Side-chain swaps in a minibinder against a HAD hydrolase

Target, HAD hydrolase, family IA, variant 3: MSLKNKLAIFDLDGTLFDTKDVNYNAYQNAIRMAKIDVKIDYDDFCKLYNGKNYREFLPKVIPNISEEQLKKIHNFKKNIYQEYLDKAKKNELLFLMIEEIKEKFYISIVTNASKKNVEDILEKFSVKNLFDLLITQEDVENPKPSAEGFLKAMNYFNISKENTIIFEDSEIGIQAADKVEANYVKVYGYN

Starting minibinder: QPKGPTITPEEFRRLKSPIARRIHIRLMAVNKANPDANEGLQAVFLELAALITRGLQADADAQ

Predicted structure:
């Protein structure tokens, strides 16, 4: 059996799944559970915040948020995320593409999402076995737009930028892809 | 020389790699079997298929 010499890296939020309603409702309820009276604007969330690390996103909607409040909201959101998974939409064509290219490509996820939430959605849709590696929030010191996650995936498989394709929907993800100089395609029209 | 966002019939005929040809054919079959996907997702799919196919052809050329 020859080793695969190609790598396909997928973002989760807005690429493999439409998660804006899952994450919006999970965060909105996590904020309420932390007893903070803030309502996230839905359009702002969809355009600016979905898929961002919680430390980048929450201070922008809750001014003067404390470290304790950040950690509470983060933990609440992680634990209630699965309750909203009926609101997710799977990118069926993209998953069918993954099935056809696995013969020649290692398949990885690199995401700012937590490991728990990644596993929750992959288990919900029974697609966890398609992925050879998951790089999640806990696996990096610096989330996107840092290139760290993409470099970790490439180094794990020992596959160069020329043999890597990155699938991203977000500006921060594309900035990270630009930094590694790998091929990338912007996924859009999913919504 | 930039190539277009999709594999044209002319470009397909020039593919020498059996693997690139096989994967392209499979991906086009997937797209054809899913005609109800919205136009945005279909366009993205065809662009991705072209990128994948060209990468596999370039591998064969390097051999």
């Amino acid at each position: 059996m020859s080793l695969k010499n190609k790598l396909a890296i997928f973002d989760l939020d807005g690429t493999l799944f439409d998660t804006k309603d899952v994450n919006y409702n999970a965060y909105q309820n996590a904020i309420r559970m932390a007893k903070i009276d803030v309502k996230i604007d839905y359009d702002d969330f969809c355009k600016l915040y979905n898929g961002k690390n919680y430390r980048e996103f929450l201070p922008k909607v809750i001014p003067n948020i404390s470290e304790e409040q950040l950690k509470k909201i983060h933990n609440f959101k992680k634990n209630i995320y699965q309750e909203y998974l009926d609101k997710a939409k799977k990118n069926e064509l993209l998953f069918l593409m993954i099935e056809e290219i696995k013969e020649k490509f290692y398949i990885s996820i690199v995401t700012n999402a937590s490991k728990k939430n990644v596993e929750d959605i992959l288990e919900k849709f029974s697609v966890k076995n398609l992925f050879d590696l998951l790089i999640t929030q806990e696996d990096v010191e610096n989330p996107k737009p840092s290139a760290e996650g993409f470099l970790k995936a490439m180094n794990y498989f020992n596959i160069s930028k020329e043999n890597t394709i990155i699938f991203e929907d977000s500006e921060i993800g594309i900035q990270a892809a630009d930094k590694v100089e790998a091929n990338y395609v912007k996924v859009y029209g999913y919504n | 020389q930039p190539k277009g966002p999709t594999i044209t019939p002319e470009e397909f005929r020039r593919l020498k790699s059996p693997i690139a040809r096989r994967i392209h054919i499979r991906l086009m079959a997937v797209n054809k079997a899913n005609p109800d996907a919205n136009e945005g997702l279909q366009a993205v799919f065809l662009e991705l298929a072209a990128l994948i196919t060209r990468g596999l052809q370039a591998d064969a050329d390097a051999q």

All structures and changes in binding described here were predicted by computation, not measured.

1. E47D shortened a glutamate in binder helix 3 that lay against target V185. Carrying it, the binder was predicted to attach far less firmly than the starting design, which remained the template for further swaps. The variant could not be placed reliably on the target. Since the charge was unchanged, glutamate's extra reach may have mattered.

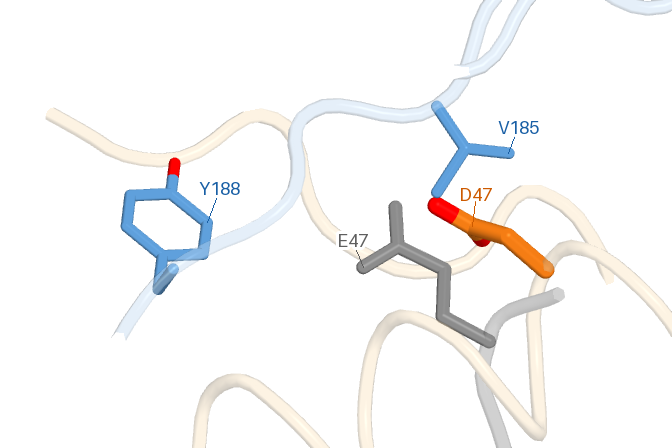
E47D near target V185 and Y188, with the old side chain gray, the new one orange and target residues blue. Throughout, dashed lines are the polar contacts of just the one model drawn; some don't hold up in repeat predictions, and the text doesn't count them.

2. G55M added a side chain in helix 3, where glycine had made only a backbone hydrogen bond to target K6. Scoring suggested far better binding, and this variant became the template. Methionine kept the bond and nestled against target K6, F105, N163, T164 and I165. It probably filled vacant space, outweighing contacts lost by binder L41 and V44.

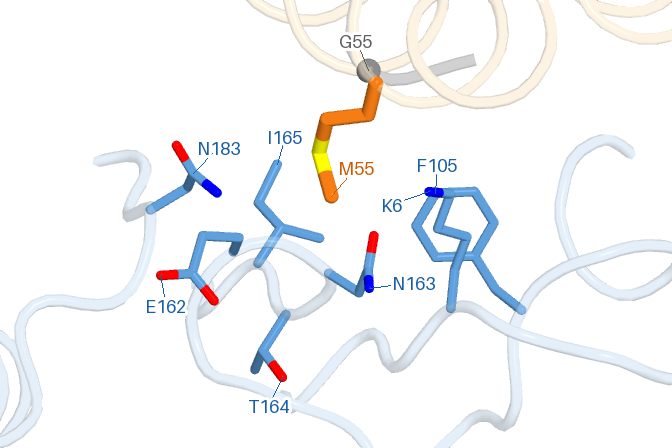
G55M among target K6, F105, N163, T164 and I165.

3. D59N removed the charge from a helix 3 aspartate that hydrogen-bonded to target N5 and formed a salt bridge with K6. The variant was expected to bind more weakly than the template and was dropped. Asparagine only grazed both residues, suggesting that the negative charge had held this end of the helix to the lysine.

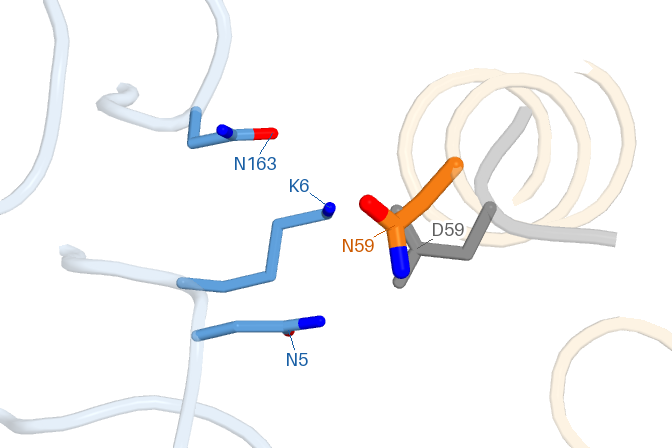
D59N beside target N5, K6 and N163.

4. I19D put an acid in helix 2, where isoleucine had rested on target K104. With this swap, the binder was predicted to hold more firmly, and it became the template. Aspartate kept the contact and added a salt bridge to K104. That pairing apparently outweighed both the nearby negative charge of target E103 and the loss of binder M55's backbone hydrogen bond.

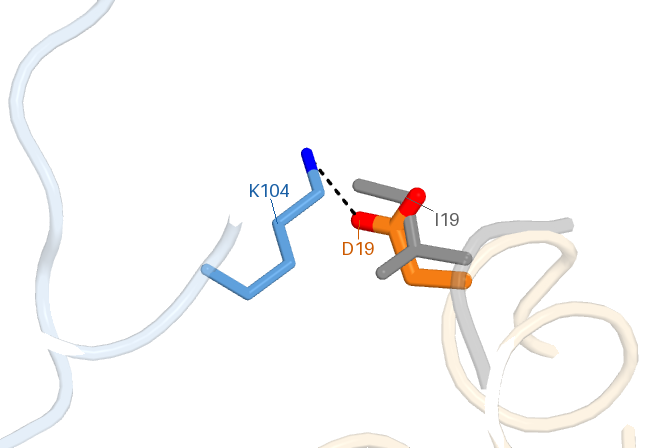
I19D next to target K104.

5. I52V trimmed a helix 3 residue that touched target M97, I101 and F105. The calculation suggested poorer binding, so isoleucine stayed. Valine reached only F105, and was probably a carbon too short to span this hydrophobic patch.

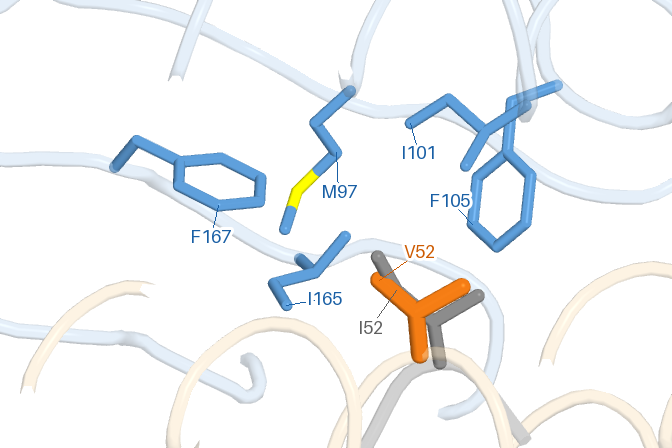
I52V facing target M97, I101 and F105.

6. L56M replaced a helix 3 leucine lying against target K6, K104 and F105. Much weaker binding than the template's was expected, and the swap was discarded. Methionine kept both lysines but lost F105, while several contacts shifted elsewhere. Leucine's branched shape may have fitted the aromatic ring better than a flexible, unbranched chain.

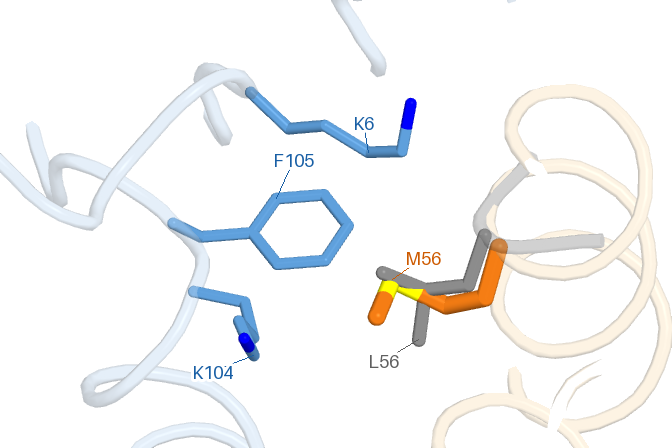
L56M with target K6, K104 and F105.

7. L27Y introduced an aromatic ring in helix 2, where leucine met target M97, E100 and I101. The resulting binder was predicted to attach far less firmly, leaving the template unchanged. No dependable bound arrangement emerged. Tyrosine was plausibly too bulky or too polar for the space against the target helix.

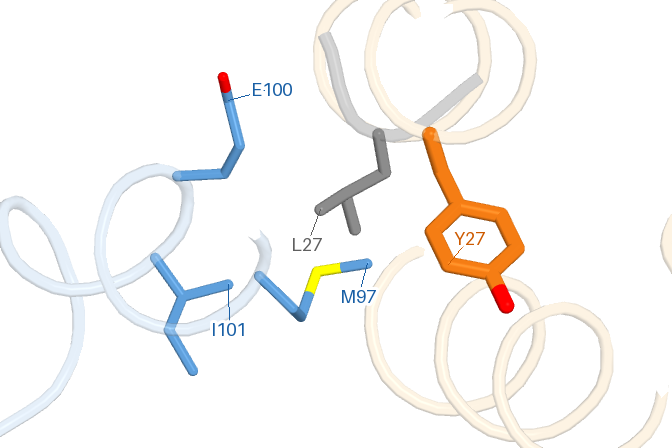
L27Y near target M97, E100 and I101.

8. L48G/L51K changed two helix 3 leucines, the first touching target M97, F167 and V185, the second target I165 and N183. Scoring pointed to far better binding, and both swaps entered the template. Glycine made little contact, while lysine hydrogen-bonded to the backbone of target Y184. Binder L41, V44 and E47 picked up target G189, V187 and V185, respectively, though L41 left target L93. Removing bulk may have let the helix settle along the target strand, but neither swap was tried alone.

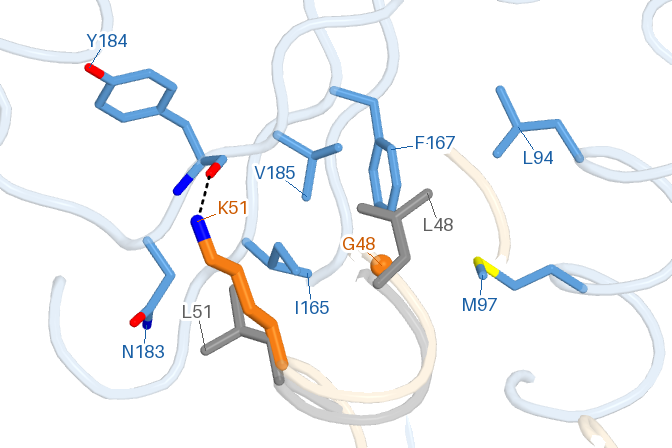
L48G/L51K opposite target M97, I165, F167, N183, Y184 and V185.

9. F45Y added a hydroxyl to a helix 3 ring seated on target L93 and M97. The variant was expected to bind about as tightly as the template and was not kept. Tyrosine touched the same residues, so the ring itself probably did the work.

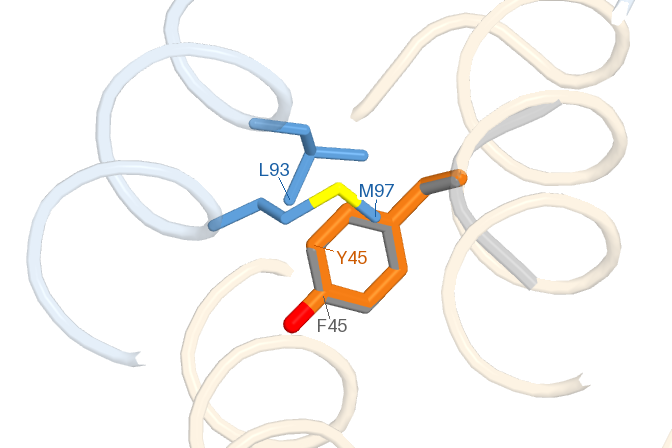
F45Y against target L93 and M97.

10. I52R placed a long, charged side chain where the helix 3 isoleucine now contacted target M97, I101, F105 and I165. Carrying arginine, the binder was predicted to hold far less firmly, and the template stood. Modelling found no convincing placement for it. Burying a charge among these nonpolar residues was probably costly, and like valine, arginine seemed unable to reproduce isoleucine's fit.

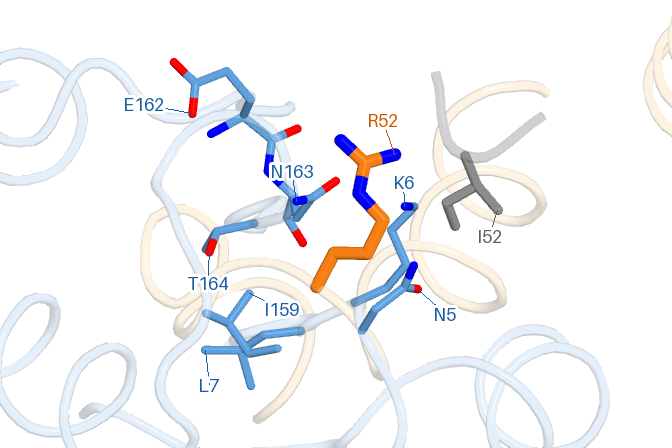
I52R overlaid on the template's pose, with target N5, K6, L7, E162 and N163.

11. K3G removed a side chain from a loop near the binder's N-terminus that had no lasting contact with the target. Scoring suggested essentially unchanged binding, and lysine was retained. Glycine made no lasting contact either, as would be expected away from the interface.

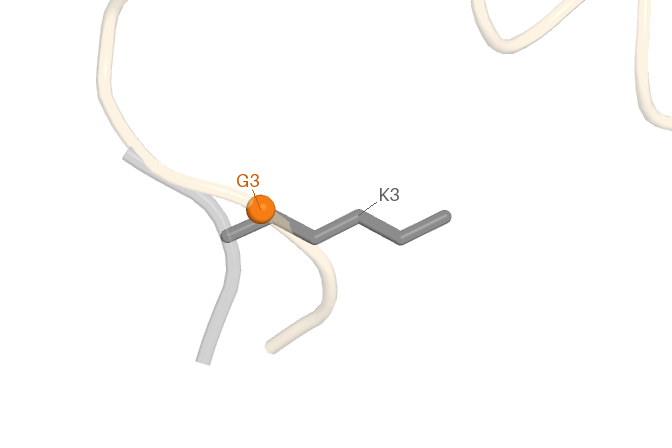
K3G, with no target residue close enough to be drawn.

12. L27K/L56D put charges in place of two leucines, one in helix 2 against target M97 and E100, the other in helix 3 against target K6, K104 and F105. The variant was expected to bind much more weakly than the template and was set aside. The new lysine found no stable partner, and the aspartate traded leucine's packing for a salt bridge to target K6. Binder R22 also lost its salt bridge to target E103. Lost hydrophobic packing was the likely cause, though the blame could not be divided between the swaps.

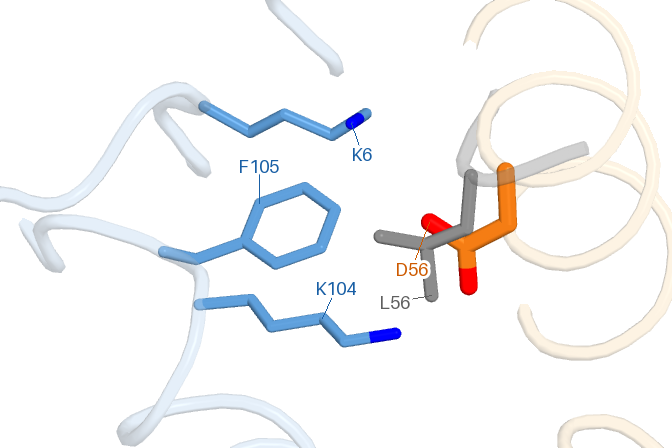
The L56D swap beside target K6, K104 and F105.

13. A49T enlarged a helix 3 alanine that only brushed target M97. With threonine, the binder was predicted to attach with about equal firmness, so the template stayed. The new side chain also just skimmed M97, suggesting a position at the edge of the interface.

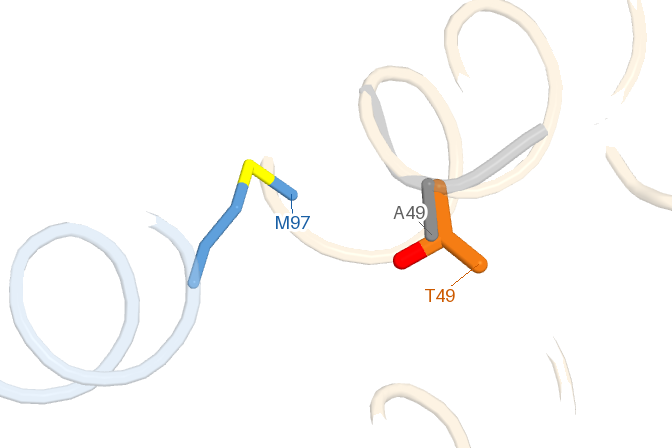
A49T near target M97.

14. K51S shortened the helix 3 residue that hydrogen-bonded to the backbone of target Y184. The calculation indicated little change in binding, and lysine stayed. Serine lost the bond and made only glancing contact with target I165 and N183. The bond therefore seemed dispensable, hinting that the gain from L48G/L51K owed more to removing one or both leucines than to adding lysine.

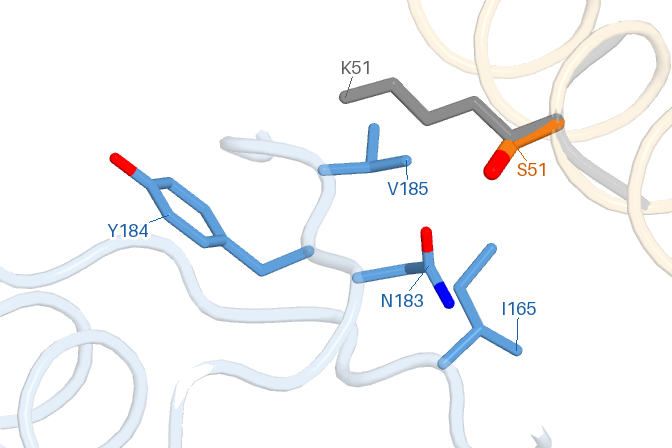
K51S with target I165, N183, Y184 and V185.

15. N38P/L41K altered a loop asparagine that hydrogen-bonded to the backbone of target G189, and a helix 3 leucine resting on target G189 and Y190. Binding was expected to be about as tight as the template's, and neither swap was adopted. Proline gave up the bond, while lysine kept leucine's contacts and also reached target N91. Either this region was tolerant or the two effects cancelled.

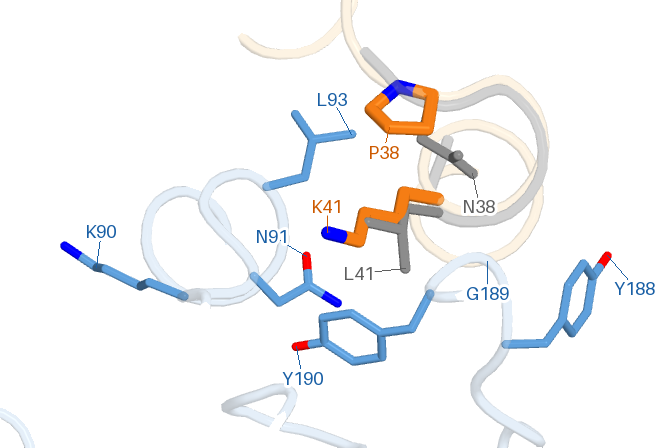
N38P/L41K near target N91, L93, G189 and Y190.

16. M55W/L56Q changed neighbours in helix 3, where methionine touched target K6, F105, N163, T164, I165 and N183, and leucine touched target K6, K104 and F105. Carrying both, the binder was predicted to attach less firmly, and the pair was dropped. Tryptophan kept most of methionine's contacts and hydrogen-bonded to the backbone of target E162, but glutamine scarcely reached the target, and binder R22 lost its salt bridge to target E103. Weaker packing on F105 would fit the other swaps at position 56, although tryptophan's own effect remained unknown.

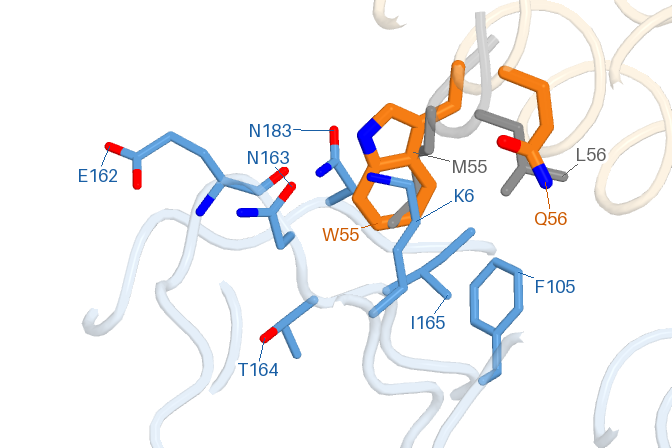
M55W/L56Q among target K6, F105, E162, N163, T164 and I165.

The best design overall carried I19D/L48G/L51K/G55M and was predicted to bind far better than the start, with a confidently modelled interface.

Final minibinder: QPKGPTITPEEFRRLKSPDARRIHIRLMAVNKANPDANEGLQAVFLEGAAKITRMLQADADAQ

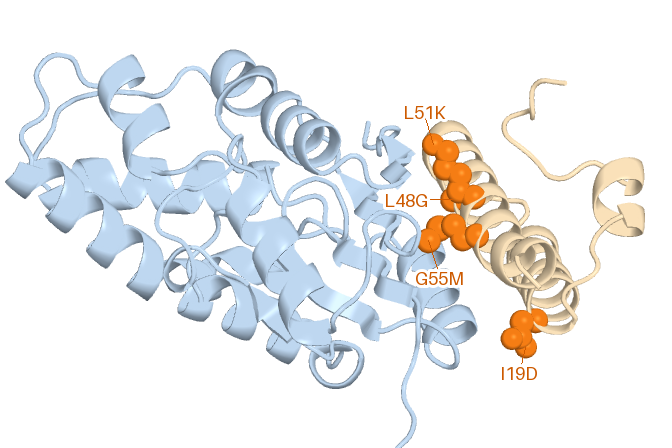
The final complex, with the target pale blue, the binder pale orange and side chains that differ from the start as orange spheres.

For this target, the predictions favored closely fitting nonpolar side chains over the patch formed by its M97, I101, F105 and I165: leucine at binder positions 27 and 56, isoleucine at 52 and methionine at 55. Either phenylalanine or tyrosine at 45 covered target L93 and M97. Around that core, they favored aspartates at 19 and 59 to pair with target K104 and K6, and glutamate at 47 beside target V185. Binder R22 and R26 paired with target E103, but were never varied. Along the target strand, glycine at 48 with lysine or serine at 51 was preferred to two leucines, while the swaps tried at 3, 49 and jointly at 38 and 41 made little difference. The predictions argued against shortening 47 or 52, neutralizing 59, placing tyrosine at 27 or even methionine at 56, and bringing charge into the hydrophobic core.